Engineer: What surface does this 63-residue minibinder cover? Its target is a bacterial Rv2525c-like glycoside hydrolase-like domain-containing protein.

Target sequence: MPNGFDTVQNCAANANAIRNAQYDFVARYLSIDLYDDPPHPKVIGRDEANAIWNAGLKLVLVYEDAPSSCDYFSALRGYIDGLRAATQAGDLGARNGGLYFTVDYDAPAADIDGCITSYFHGVASGVAAAGNGNRRYGIGVYGSGSTCRAMQQAGLVQYTWLANSAGWSGYDPSRPWSIVQQAQTTISLDCGTMHVDPDTASANFGAFVPPAAG

Starting binder: MTKEEKKEKAIKLLELLLKGDEESKKKFIEEIKKLSKEEVDVVREVFKDYGIKSGNEELLSLV

The predicted pose of the binder on its target:
Amino acid sequence: MPNGFDTVQNCAANANAIRNAQYDFVARYLSIDLYDDPPHPKVIGRDEANAIWNAGLKLVLVYEDAPSSCDYFSALRGYIDGLRAATQAGDLGARNGGLYFTVDYDAPAADIDGCITSYFHGVASGVAAAGNGNRRYGIGVYGSGSTCRAMQQAGLVQYTWLANSAGWSGYDPSRPWSIVQQAQTTISLDCGTMHVDPDTASANFGAFVPPAAG
Amino acid sequence: MTKEEKKEKAIKLLELLLKGDEESKKKFIEEIKKLSKEEVDVVREVFKDYGIKSGNEELLSLV
């Protein structure tokens, strides 16, 4: 069972140490914050992606711009987020994987059925737009068990990432998710410490593998 | 960028979307992916206002 973590810390300098510690993947952020000057450190760039892949790690990509209420979620926002995520993933050279989008709150059923559903319809359109009408990436959701299951049942996502929030609706880590987030911790590496959210994954969780040996 | 400048930008994006030819679609995609969070909020409001006033149900489904 693949083991990895998600982190806001840049992994470029640590990538070999992470692999030597027997991690299989890291999850890193896509975001509008790429366009800050300088880009926000949480956002993955091409050099970091290459360092991760050169170390033999798989890469999970997740888009997040602070999505904590229904007011954020709309078809237009989903279109823009999907377009940005797919554009940024393409710029990294990422192929044959999925892009995760975040619903970072305990969304009630009304939000899931309304604004969040509209958002994921938008995401599909945006990802397709980045590929000139061809959807080149799978789509995943990070969130509550209820959000993940509803989006999967609606056919709007192919991957689910269960948030480590035991009080959120539908929380049950024993069910089949693509990724299950664990309790935040500090890990020790040869080069220092990192603050991470550990993750376990199923066999097919939409991770981007290292490019062909090169 | 002022509120009025954001509104003018949003109207230009709407015009590109409504025109809908391949050149306009390309420009729309190029511009919309660069919008700030605040600019997206203004675009949503402009598109919604136009959609209601024009009865454009396809546009309203986007917002």

Analyst: It covers the face of a target helix, where nonpolar side chains lie among arginines, along with parts of the neighbouring loops. Every verdict on binding comes from a computed score of the interface, and the structures too are predicted rather than measured. Each design is compared with the working design, the best so far, beginning with the starting binder.

Engineer: What does Val40Glu do? In the binder's third helix, Val40 rests against target Arg77 and Ile80.

Analyst: Predicted binding is weaker, so valine stays. The variant has no reliable placement on the target. A likely reason is that a charge beside nonpolar Ile80 costs more than nearby Arg77 can repay.

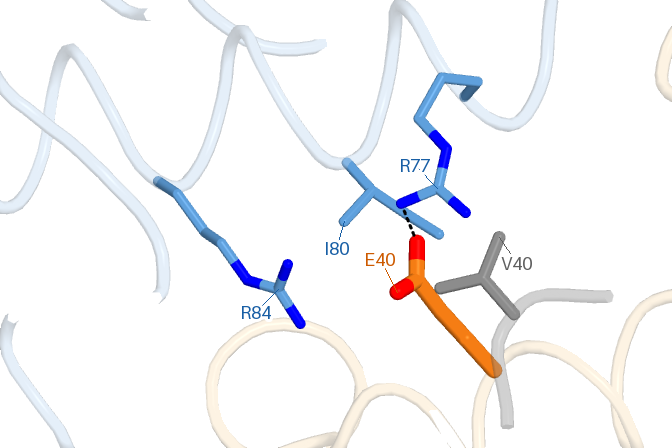
Val40Glu, with the old side chain gray, the new one orange, and target Arg77, Ile80 and Arg84 blue. Here and below, any dashes link polar atoms that lie close in one sampled model; the text goes by what most predictions agree on, which may be fewer bonds.

Engineer: And Lys33Ile, in the binder's second helix? Lys33 lies against target Leu83 and Thr87, and its backbone hydrogen-bonds to Arg84.

Analyst: This design is superior by the score and becomes the working design. Ile33 keeps those contacts and also packs against Arg84. A branched hydrocarbon probably suits this patch better than a flexible, charged lysine, since even arginine offers a nonpolar stalk to lean on.

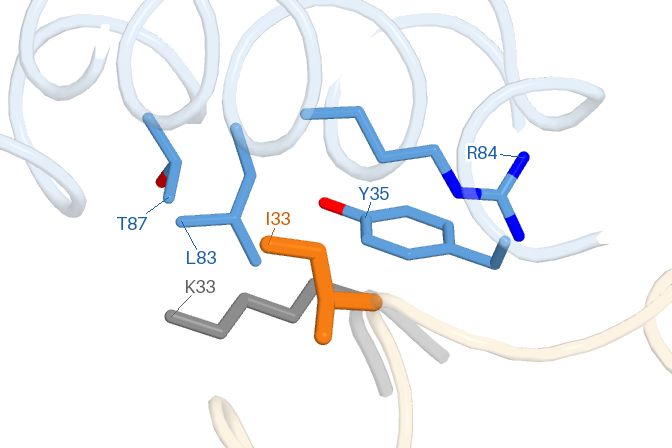
Lys33Ile beside target Tyr35, Leu83, Arg84 and Thr87.

Engineer: Next door, binder Ile32 touches target Ile80. How does Ile32Tyr fare?

Analyst: It is predicted to be severely damaging and is dropped. No dependable bound arrangement emerges, but the large ring and its hydroxyl may not fit where the helices meet.

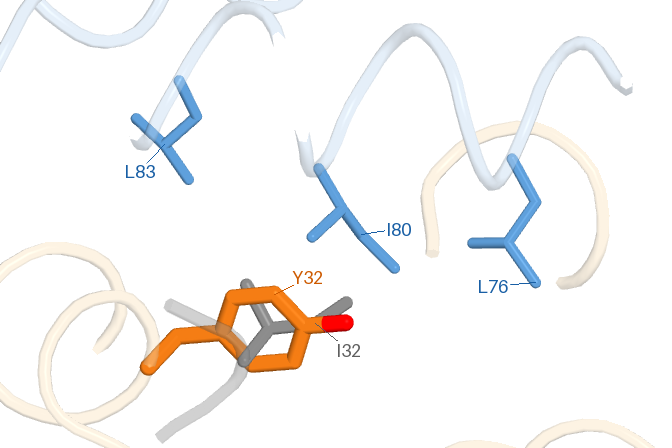
Ile32Tyr with target Leu76, Ile80 and Leu83.

Engineer: Leu62, in the binder's fourth helix, sits against target Ala75 and Leu76 and shares a backbone hydrogen bond with Leu76. What about Leu62Met?

Analyst: The score is about level, and leucine stays. Methionine keeps the hydrogen bond but loses the packing, which suggests that leucine's side chain contributes only modestly here.

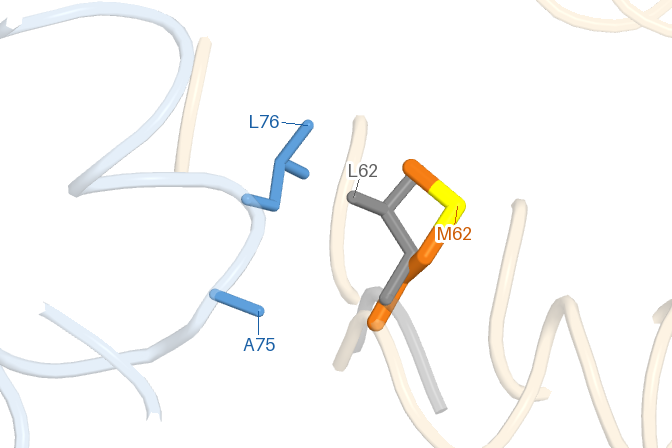
Leu62Met next to target Ala75 and Leu76.

Engineer: What if Ile29Tyr and Val43Pro come together? Binder Ile29, in the second helix, contacts target Leu83, while binder Val43, in the third, contacts target Leu76.

Analyst: Predicted binding is much weaker, and neither edit is kept. The binder's position becomes uncertain. Tyrosine could crowd Leu83, and proline, which lacks a backbone amide hydrogen, could disrupt its helix, but their effects cannot be separated.

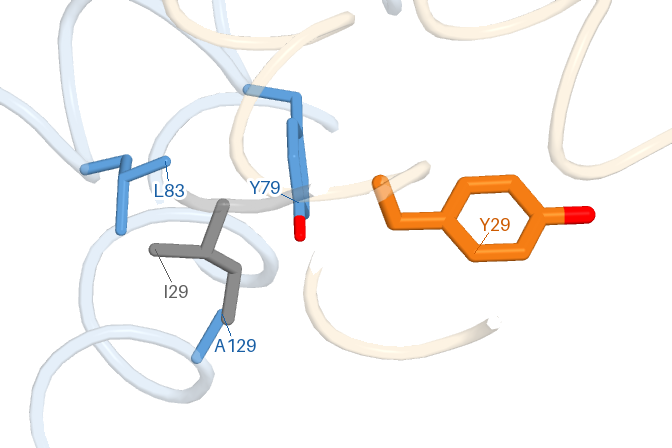
Ile29Tyr, overlaid on the earlier design's pose, with target Tyr79, Leu83 and Ala129.

Engineer: Back at binder Leu62, against target Ala75 and Leu76, what does Leu62Phe give?

Analyst: A design far superior by the score, which takes over as the working design. Phe62 packs against both residues, reaches target Tyr79, and makes backbone hydrogen bonds with Ala75 as well as Leu76. The broad ring plausibly fills this site and settles the binder's end against the target helix.

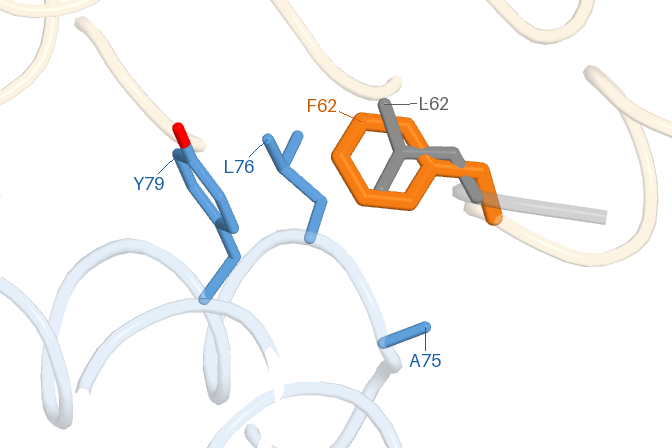
Leu62Phe with target Ala75, Leu76 and Tyr79.

Engineer: Phe28, in the binder's second helix, only grazes target Tyr79. What happens with Phe28Ile?

Analyst: That edit is predicted to be highly damaging, so Phe28 remains. The complex cannot be modelled with confidence, and so light a contact does not explain the loss. The ring may support the binder's own fold.

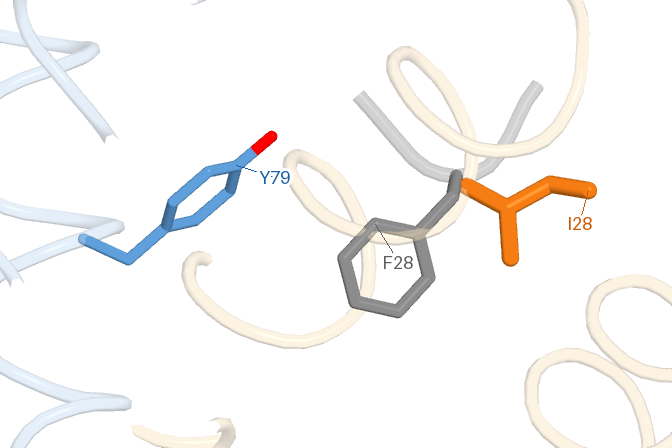
Phe28Ile, overlaid on the earlier design's pose, beside target Tyr79.

Engineer: How about Val40Ala, where the binder's valine meets target Arg77 and Ile80?

Analyst: It is predicted to be tolerated, with no clear gain, and is not carried forward. Ala40 just brushes target Leu76, Arg77 and Ile80, while binder Ile32 picks up target Tyr79. This position apparently accepts a smaller nonpolar group more readily than glutamate's charge.

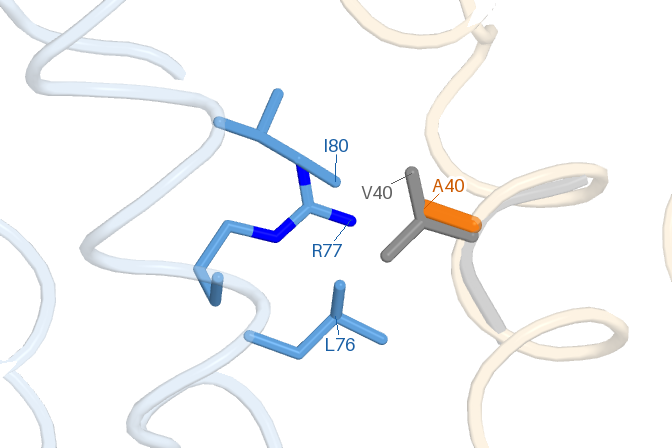
Val40Ala facing target Leu76, Arg77 and Ile80.

Engineer: Ile32Leu puts an isomer in place of the binder residue on target Ile80. What follows?

Analyst: The design is inferior by the score, and isoleucine stays. Leu32 touches both Tyr79 and Ile80 on the target, so the contacts alone do not account for this. Taken with the tyrosine result, it suggests a site sensitive to side-chain shape.

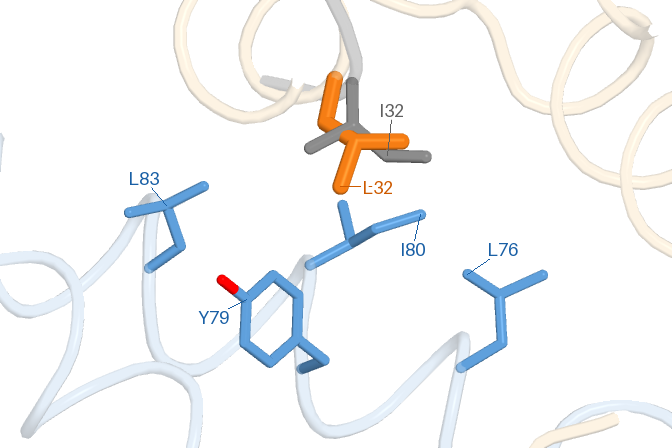
Ile32Leu among target Leu76, Tyr79, Ile80 and Leu83.

Engineer: Asp41, in the binder's third helix, forms a salt bridge with target Arg77. What does Asp41Thr do?

Analyst: Predicted binding is essentially unchanged, and the working design keeps aspartate. Thr41 has no persistent contact with the target. The bridge may be worth little, as is common when water competes for both charges.

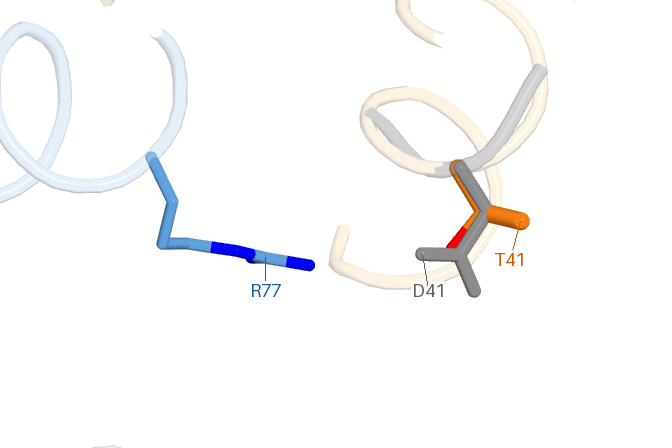
Asp41Thr near target Arg77.

Engineer: And Lys37Thr, in the same helix? Lys37 lies against target Asp65 and hydrogen-bonds to its backbone.

Analyst: The two designs are roughly equal by the score, so the edit is not adopted. Thr37 gives up Asp65 and only skims target Arg77, implying that lysine's hold on that loop adds little.

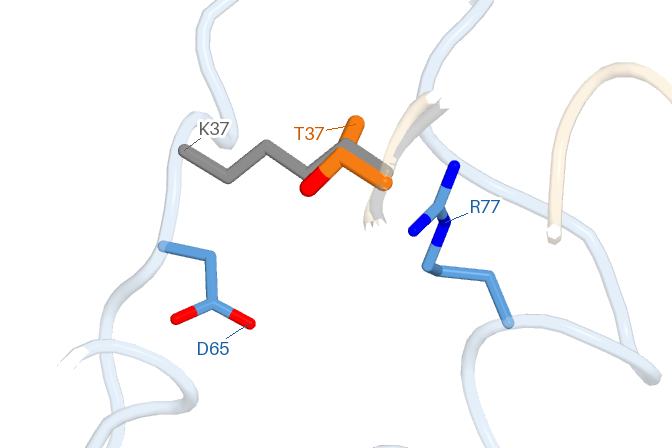
Lys37Thr with target Asp65 and Arg77.

Engineer: What about Lys37Asp together with Val40Ile? The old lysine contacts target Asp65, and the valine target Arg77 and Ile80.

Analyst: The pair is predicted to be advantageous, and both edits enter the working design. Asp37 forms a salt bridge with Arg77, though it sits near the like charge of Asp65, and Ile40 rests on Ile80. Elsewhere, binder Ile32, Ile33 and Lys34 gain contacts with target Tyr79, Leu34 and Tyr35, respectively. The bridge, the larger nonpolar side chain or a shift in seating could each help, and neither edit can be credited alone.

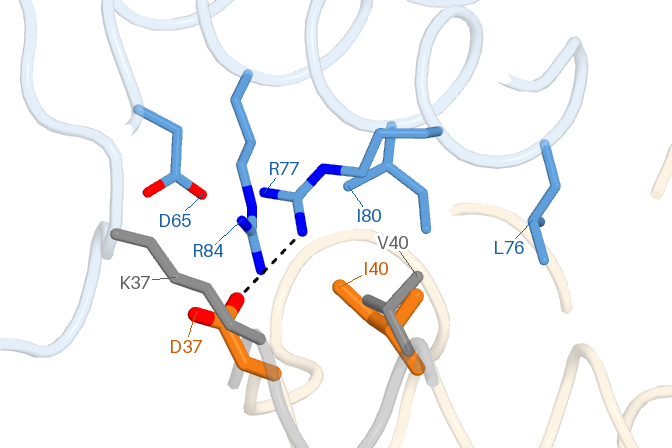
Lys37Asp and Val40Ile with target Asp65, Leu76, Arg77, Ile80 and Arg84.

Engineer: Binder Ile33 now touches target Leu34, Leu83, Arg84 and Thr87. How does Ile33Val compare?

Analyst: With valine, predicted binding is weaker, so Ile33 is retained. Val33 holds Leu83 and Arg84, including the backbone hydrogen bond, but loses Leu34 and Thr87. Being a carbon smaller, it probably cannot span the patch.

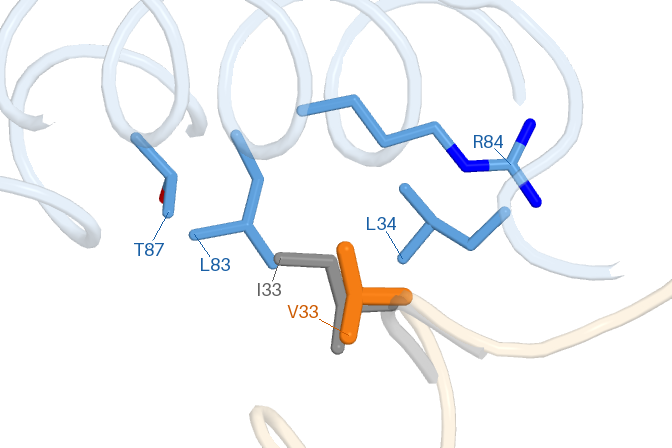
Ile33Val beside target Leu34, Leu83, Arg84 and Thr87.

Engineer: What does Phe62Ile do, given that the binder's ring lies against target Ala75, Leu76 and Tyr79?

Analyst: The result is far inferior by the score, and Phe62 stays. Ile62 still touches Tyr79 and bonds to the Leu76 backbone, but loses the Ala75 hydrogen bond and the packing against Ala75 and Leu76. Distant contacts change too: those that binder Ile32, Ile33 and Lys34 gain with the paired edits disappear, while binder Ile33 meets target Tyr35 and binder Val43 meets target Leu76. The ring may therefore help set how the whole binder sits.

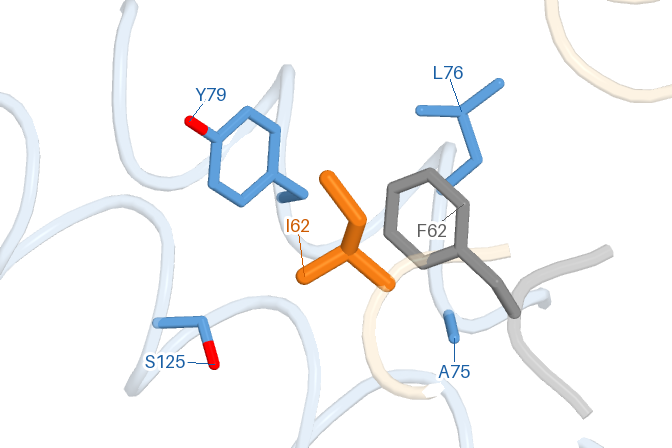
Phe62Ile with target Ala75, Leu76, Tyr79 and Ser125.

Engineer: And Ile33Trp, where the binder's isoleucine spans target Leu34, Leu83, Arg84 and Thr87?

Analyst: It is predicted to be very damaging and is left out. Trp33 trades Leu34 for target Tyr35 and keeps the rest, including the backbone bond to Arg84. That swap hardly explains so large a drop, though the bulky ring may strain the fit.

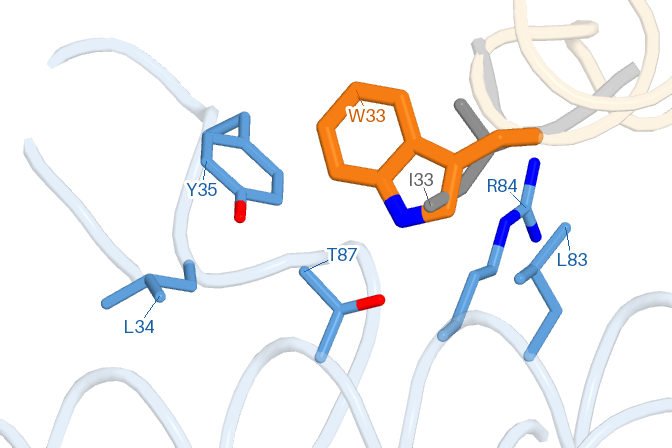
Ile33Trp among target Leu34, Tyr35, Leu83, Arg84 and Thr87.

Engineer: Which design is best overall?

Analyst: The one carrying Lys33Ile, Lys37Asp, Val40Ile and Leu62Phe. Its predicted binding is much stronger than the starting binder's, and its interface is confidently modelled.

Final sequence: MTKEEKKEKAIKLLELLLKGDEESKKKFIEEIIKLSDEEIDVVREVFKDYGIKSGNEELLSFV

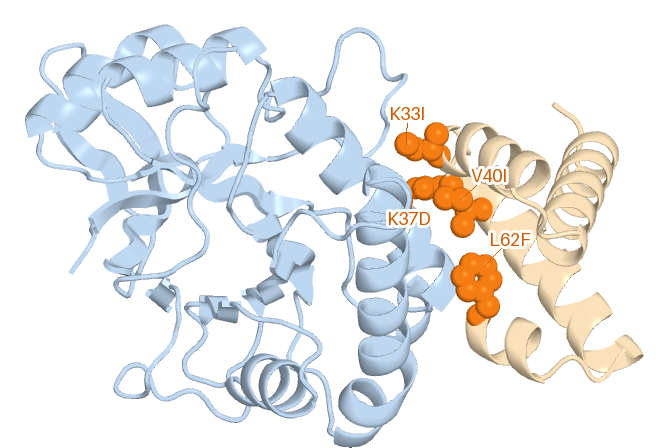
The whole final complex, with the target pale blue, the binder pale orange, and side chains that differ from the start as orange spheres.

Engineer: So what does this target want from a binder?

Analyst: The predictions favor closely fitted nonpolar side chains along the target helix. The clearest cases are phenylalanine at binder position 62, against target Ala75, Leu76 and Tyr79, and isoleucine at 33, across target Leu34, Leu83, Arg84 and Thr87. Backbone hydrogen bonds accompany both. Between those sites, the predictions favor keeping binder Phe28 by target Tyr79 and binder Ile32 on target Ile80.

Binder Asp37 and Ile40 are favored as a pair, facing target Arg77 and Ile80, whereas the polar contacts of binder Lys37 and Asp41 each appear dispensable. On the binder, the predictions argue against glutamate at 40, tyrosine or leucine at 32, valine or tryptophan at 33, isoleucine at 28 or 62, and tyrosine at 29 combined with proline at 43. Being hydrophobic does not appear sufficient on this surface: size and shape have to match too.